# Reading a minibinder's interface with an LppA-like lipoprotein

A tyrosine on a loop of the target, an LppA-like lipoprotein from Curtobacterium, meets side chains from three different strands of a 93-residue minibinder. All structures and binding outcomes here are computed, not measured.

Target sequence: MDADTAKQQMIEAVDDATKRLGGEWKARTGPDYPEDCELEDGTPGAQWRYLTGSTIEGSPDEDATRMEEHWKSQGMQVVRRESSDGPAVIGSGGGKIASISAYAYPGNYTVQAVSLCFPGNADDIAEDLSGE

Starting binder: GRKIFLLGIKESEVSEEAKELILKIMDEKKLKDIRVMKSKEGDAVYINTVSESGERKSYSYVKDPKDPDRILQVSAPEKADPLVEELAKLLLQ

Modelled complex:
């Protein structure tokens, strides 16, 4: 897995999710935000994180159920969490990303994803991002 | 040595209270690294930690557009942490 492929797969997963939820979505961090991870052989690597938001009011329970079913159909394991702000669903696995989540919080919806871990150094990437 | 990394926020923009809290969090949680990123528009913050034992945690908070004094944690499955939440509030002021 290389860095560009990992990023593209993550962006595609987020775009798929936000299209299904509808409304206008805006990136808040990423998709080029780097963080540390471990490659499958245990050596250090890097991964991307991407967080988007929308002010849609939505249909929180229906939206969460729809995303849960969708991510399960893609082969992900899905965890659902309830809160006073609304439901959240977290999908992991499936072979193209590490995780993706949706927070169906009326007026403050969030979709966040983490790419597969790729060979690289998150600190070096972050220095480039900060405008060296 | 401990590492504190800031993205999207200048060190001069971090209050003394926030700086003190970062150090307190690192001491209490035995962290070797903390990485903070604030969104360009200042409405989201991301706090990544690595403990001395190598455990990684990732916290994400966003401002509530309907209530500017309120933040929401959007980093399930990470459990809420009152010190990290306090830091996020200071950074999103």
């Amino acid at each position: 897995m290389d860095a560009d492929t990992a990023k593209q797969q993550m962006i595609e997963a987020v775009d798929d999710a936000t299209k299904r939820l509808g409304g206008e979505w805006k990136a808040r961090t990423g998709p080029d935000y780097p963080e540390d991870c471990e490659l499958e052989d245990g050596t250090p690597g890097a991964q991307w994180r991407y967080l988007t938001g929308s002010t849609i009011e939505g249909s929180p329970d229906e939206d969460a159920t729809r995303m849960e079913e969708h991510w399960k159909s893609q082969g992900m394991q899905v965890v659902r969490r309830e809160s006073s702000d609304g439901p959240a669903v977290i999908g992991s696995g499936g072979g193209k990303i590490a995780s993706i989540s949706a927070y169906a919080y009326p007026g403050n919806y969030t979709v966040q994803a983490v790419s597969l871990c790729f060979p690289g150094n998150a600190d070096d990437i972050a220095e480039d991002l900060s405008g060296e | 040595g401990r590492k504190i990394f800031l993205l999207g926020i200048k060190e001069s923009e971090v209050s003394e209270e926030a700086k003190e809290l970062i150090l307190k969090i690192m001491d209490e949680k035995k962290l070797k690294d903390i990485r903070v990123m604030k969104s360009k528009e200042g409405d989201a913050v991301y706090i990544n930690t690595v403990s001395e034992s190598g455990e990684r945690k990732s916290y994400s908070y966003v401002k509530d557009p309907k209530d500017p004094d309120r933040i929401l944690q959007v980093s399930a499955p990470e459990k809420a942490d009152p010190l990290v939440e306090e830091l996020a509030k200071l950074l999103l002021q």

That tyrosine is target Y33, and it lies against binder L7, M37 and Y46. Elsewhere, binder V74, S75 and A76 meet target Y103, while charged binder residues pair with target K26, R28, E57, D85 and D123. Every edit below is in the binder, and each mutant is made from, and compared with, the best design so far.

## The loops facing target Y103 and N108

Problem: With L to F at position 7 and V to I at position 74, is predicted binding better, worse or the same?

Solution: About the same, so neither edit is kept. On the first strand, phenylalanine retains target Y33 and A126 but loses L129 and S130. Isoleucine, in a loop, stays against target Y103, trades T110 for L51 and loses a backbone hydrogen bond to Q112.

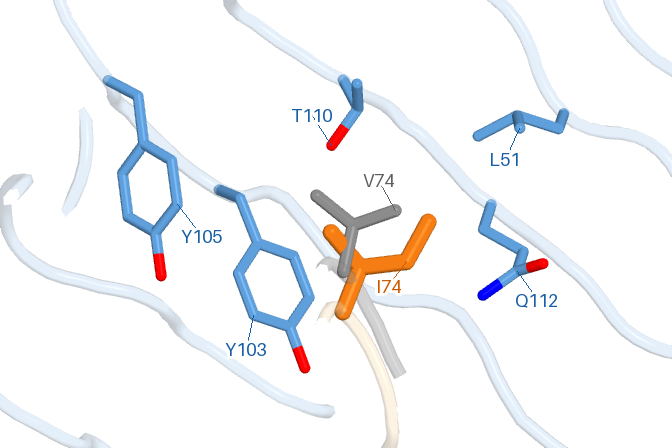
V to I at position 74, with the old side chain gray, the new one orange, and target residues including L51, Y103 and T110 blue. In every panel, a dashed line is a polar contact in that particular model; some don't hold up in repeat predictions, and the text doesn't count them.

Problem: What does P to R at position 65 do to binding?

Solution: It strengthens predicted binding and is carried forward. The loop proline rests on target N108; arginine makes a backbone hydrogen bond to N108 and reaches T55, while binder K63 loses its own bond to N108. The new contacts may outweigh the approach to target R28, another positive charge.

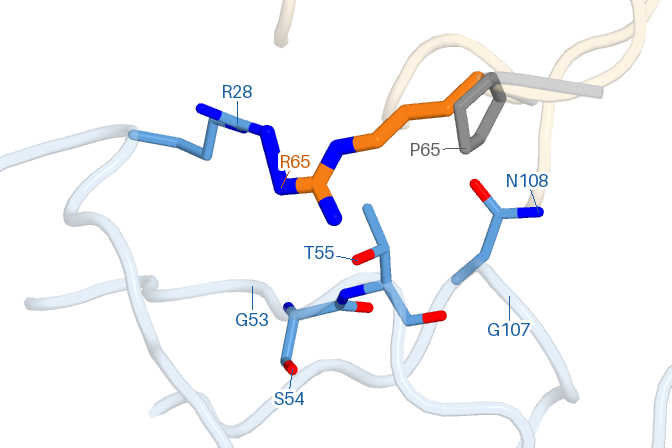
P to R at position 65, near target R28, T55 and N108.

Problem: After D to W at position 43 and V to L at position 74, does the binder hold more or less tightly?

Solution: Less tightly, the prediction suggests, so both loop edits are dropped. Tryptophan lies against target R28 but cannot replace aspartate's salt bridge to it. Leucine retains target Y103 and T110 but loses the backbone bond to Q112. Either edit could be responsible.

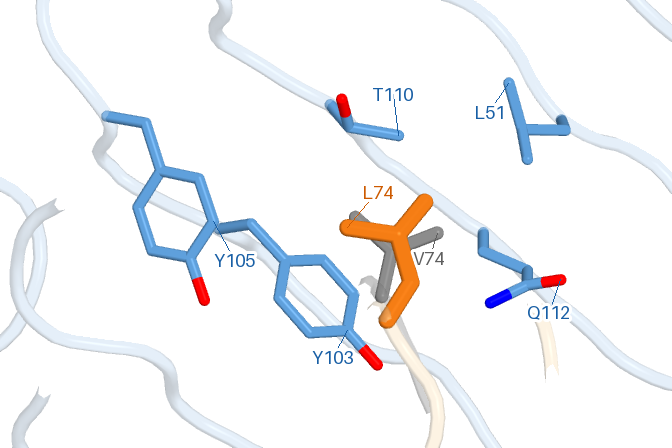
V to L at position 74, near target Y103, T110 and Q112.

Problem: Is the mutant with D to R at position 64 better, worse or the same?

Solution: Worse in predicted binding, so aspartate stays. This loop residue exchanges a hydrogen bond to target N108 for a salt bridge to D85. Binder R70 loses its bridge to D85, and binder K66 its bond to the target P106 backbone, suggesting that the long arginine displaces its neighbours.

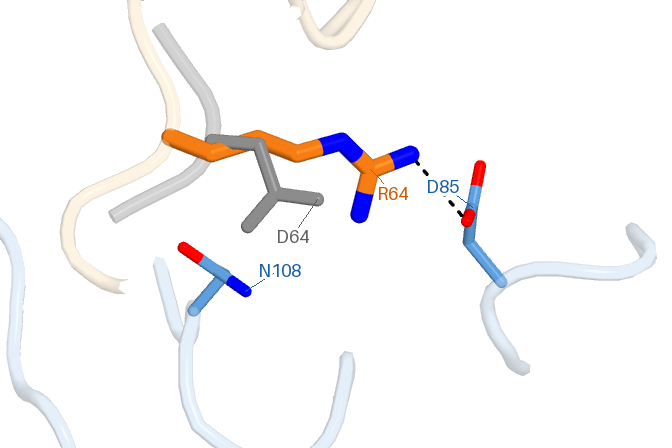
D to R at position 64, with target D85 and N108.

Problem: What does V to P at position 74 do to binding?

Solution: It greatly weakens predicted binding and is discarded. Valine sits against target Y103 and T110, with backbone hydrogen bonds to Y103 and Q112. Proline only grazes these residues. Its constrained ring and missing amide hydrogen probably prevent the same fit.

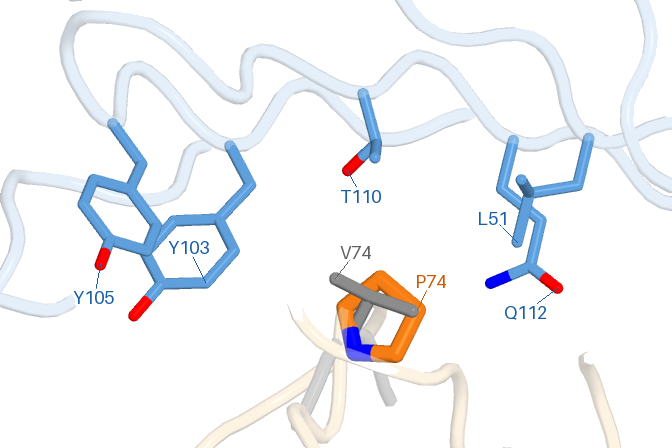
V to P at position 74, near target Y103, T110 and Q112.

## The central strands and surrounding loops

Problem: After N to S at position 48, is the binder's grip tighter or looser?

Solution: Tighter, by prediction, and serine joins the best design so far. On the third strand, asparagine only brushes target E35, and serine only brushes Y33 and E35. The benefit may be indirect: binder Y46 shifts from target T29 and L51 to hydrogen bonds with E35 and R49, and binder L7 gains contact with target S130.

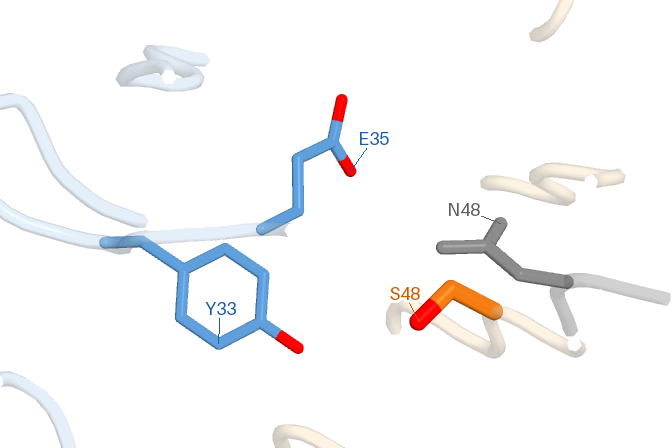
N to S at position 48, with target Y33 and E35.

Problem: Does V to I at position 36 leave the design better, worse or the same?

Solution: About the same in predicted binding, so valine remains. Neither side chain at this second-strand position makes lasting contact with the target.

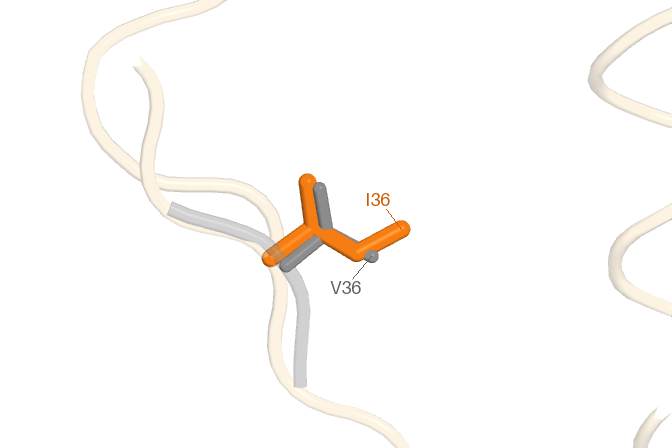
V to I at position 36, with no target residue close enough to draw.

Problem: What do S to W at position 39 and S to Y at position 75 do to binding?

Solution: They weaken predicted binding sharply, and neither is kept. Tryptophan adds target T29 to serine's contact with R28. Tyrosine reaches target R49 but gives up a backbone bond to Y103. Bulky rings may fit these loops poorly, though the two effects cannot be separated.

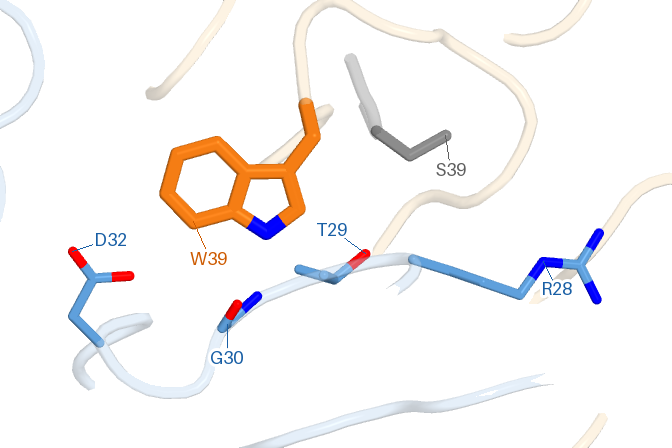
S to W at position 39, near target R28, T29 and D32.

Problem: After R to M at position 56 and V to F at position 62, does the binder hold more or less firmly?

Solution: Less firmly, the model suggests, so both fourth-strand edits are dropped. Methionine keeps target D36 and adds C37; phenylalanine keeps target T110 and adds R28. Losses elsewhere may matter more, including binder E41's salt bridge to target K26 and binder Y46's hydrogen bond to target R49.

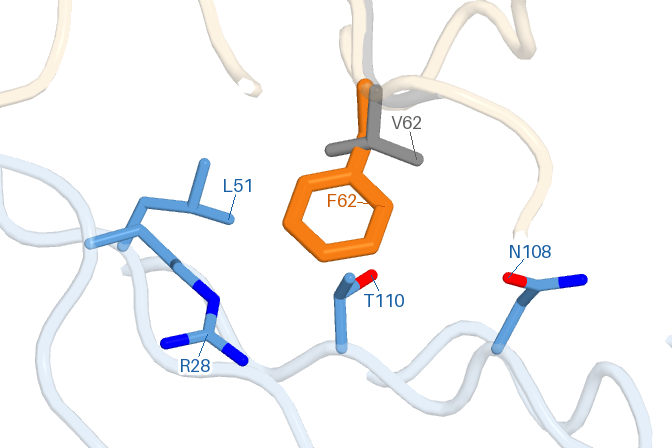
V to F at position 62, near target R28 and T110.

Problem: Is the mutant with A to S at position 44 and D to F at position 64 better, worse or the same?

Solution: Far worse in predicted binding, and it is set aside. On the third strand, alanine rests against target R28, which serine scarcely reaches. Phenylalanine touches target N108 without aspartate's hydrogen bond, and binder R65 and K66 lose bonds to the target backbone. Either change could contribute.

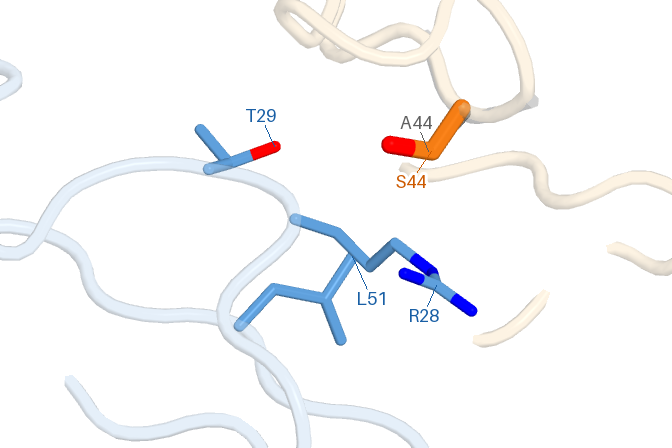
A to S at position 44, with target R28, T29 and L51.

Problem: What does V to E at position 74 do to binding?

Solution: It weakens predicted binding, so valine stays. Glutamate preserves the contacts with target Y103, T110 and Q112, even adding a hydrogen bond to T110. The cost may come from partly burying a charge, or from binder Y46 losing its bonds to target E35 and R49.

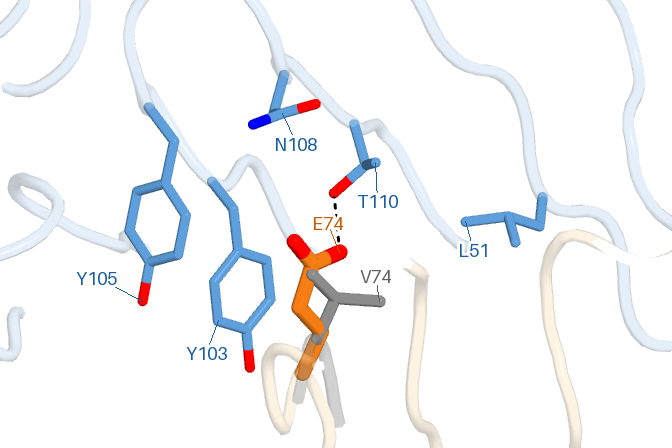
V to E at position 74, near target L51, Y103 and T110.

## The charged patches at target D123 and R81

Problem: After R to F at position 35, does the binder bind more or less avidly?

Solution: Apparently neither; predicted binding is about level, and arginine stays. This second-strand position trades salt bridges with target D36 and D123 for nonpolar contact with A126, perhaps an even exchange.

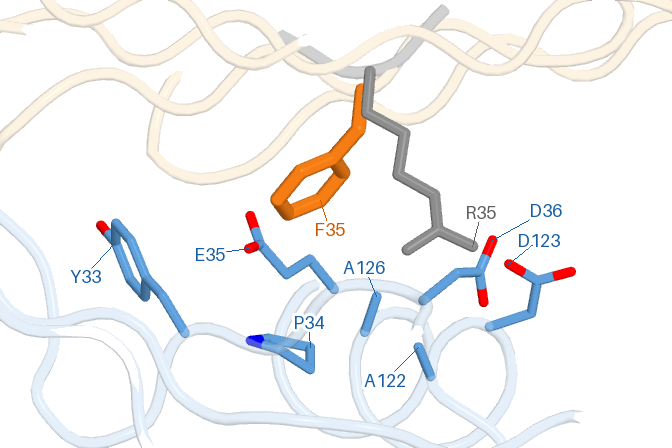
R to F at position 35, near target D36, D123 and A126.

Problem: With P to D at position 77, is predicted binding better, worse or the same?

Solution: About the same, so proline remains. The loop proline hardly meets target R81, whereas aspartate forms a salt bridge with it. Competition from water may leave that pairing little net value.

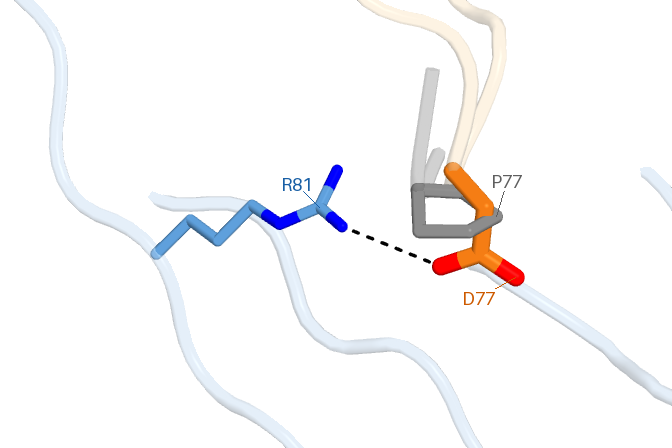
P to D at position 77, with target R81.

## Around target T29, Y33 and N108

Problem: What do Y to T at position 46 and R to I at position 56 do to binding?

Solution: They greatly strengthen predicted binding, and both are carried forward. On the third strand, threonine gives up tyrosine's bonds to target E35 and R49, keeps Y33, and nestles against T29 with a hydrogen bond. Isoleucine, like arginine, lies against target D36. Binder R35 gains contacts with target Y33 and P34, suggesting a closer fit to that loop, but neither edit can take sole credit.

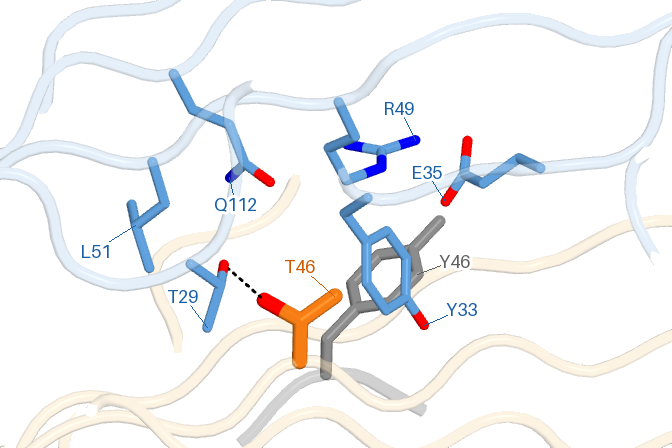
Y to T at position 46, near target T29, Y33, E35 and R49.

Problem: After T to L at position 46, does the binder hold more or less tightly?

Solution: Less tightly, the prediction suggests, so threonine stays. Leucine touches target Y33 and R49 but loses T29, having no hydroxyl to bond with it. Binder S48 also loses a backbone bond to target Y33. A small polar side chain seems to suit this spot.

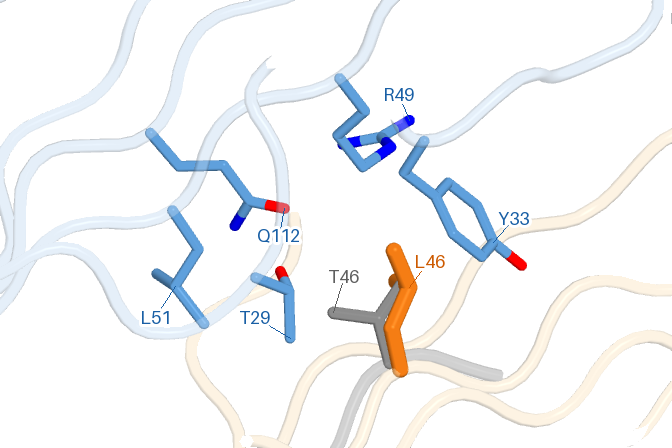
T to L at position 46, near target T29, Y33 and R49.

Problem: Is the mutant with D to S at position 64 better, worse or the same?

Solution: About the same in predicted binding, so aspartate is retained. Serine loses the hydrogen bond to target N108, but binder K63 and R65 gain contacts with that residue. The bond thus looks dispensable, and bulk may better explain the arginine and phenylalanine mutants.

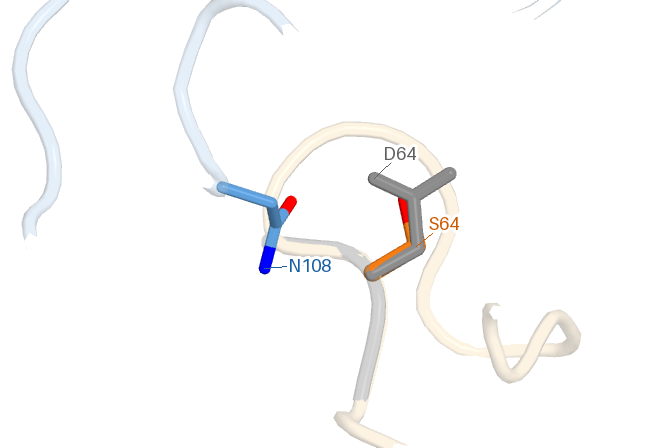
D to S at position 64, with target N108.

## The whole interface

The best design overall carries T46, S48, I56 and R65. It is predicted to bind far better than the start, with a confidently modelled interface.

Final binder: GRKIFLLGIKESEVSEEAKELILKIMDEKKLKDIRVMKSKEGDAVTISTVSESGEIKSYSYVKDRKDPDRILQVSAPEKADPLVEELAKLLLQ

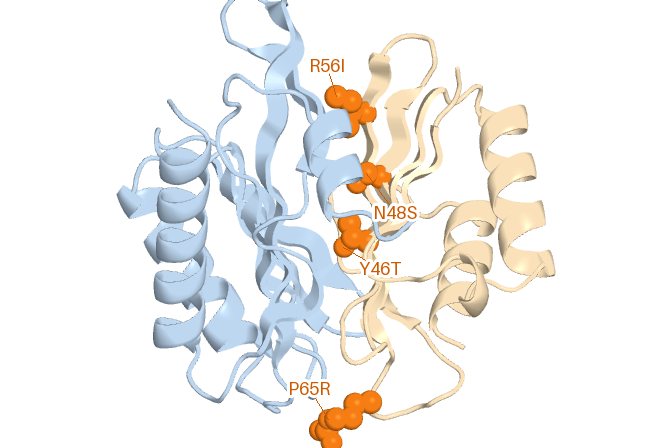
The final complex, with the target pale blue, the binder pale orange and side chains that differ from the start as orange spheres.

Around target T29, Y33 and E35, the predictions favor small hydroxyl-bearing side chains at binder positions 46 and 48, with nonpolar L7 and M37 also meeting Y33. Isoleucine at 56 accompanies them, though its separate contribution is unknown. Near target T55, E57 and N108, they favor arginine at binder position 65 beside a short polar residue at 64.

Against target Y103 and T110, the predictions favor a compact, branched nonpolar residue at binder position 74, and backbone hydrogen bonds run from 74 through 76. They disfavor proline or glutamate at 74, leucine at 46 and arginine at 64. Paired edits also suggest caution with large aromatics at binder positions 39, 43, 62, 64 and 75, where extra bulk accompanies weaker predicted binding.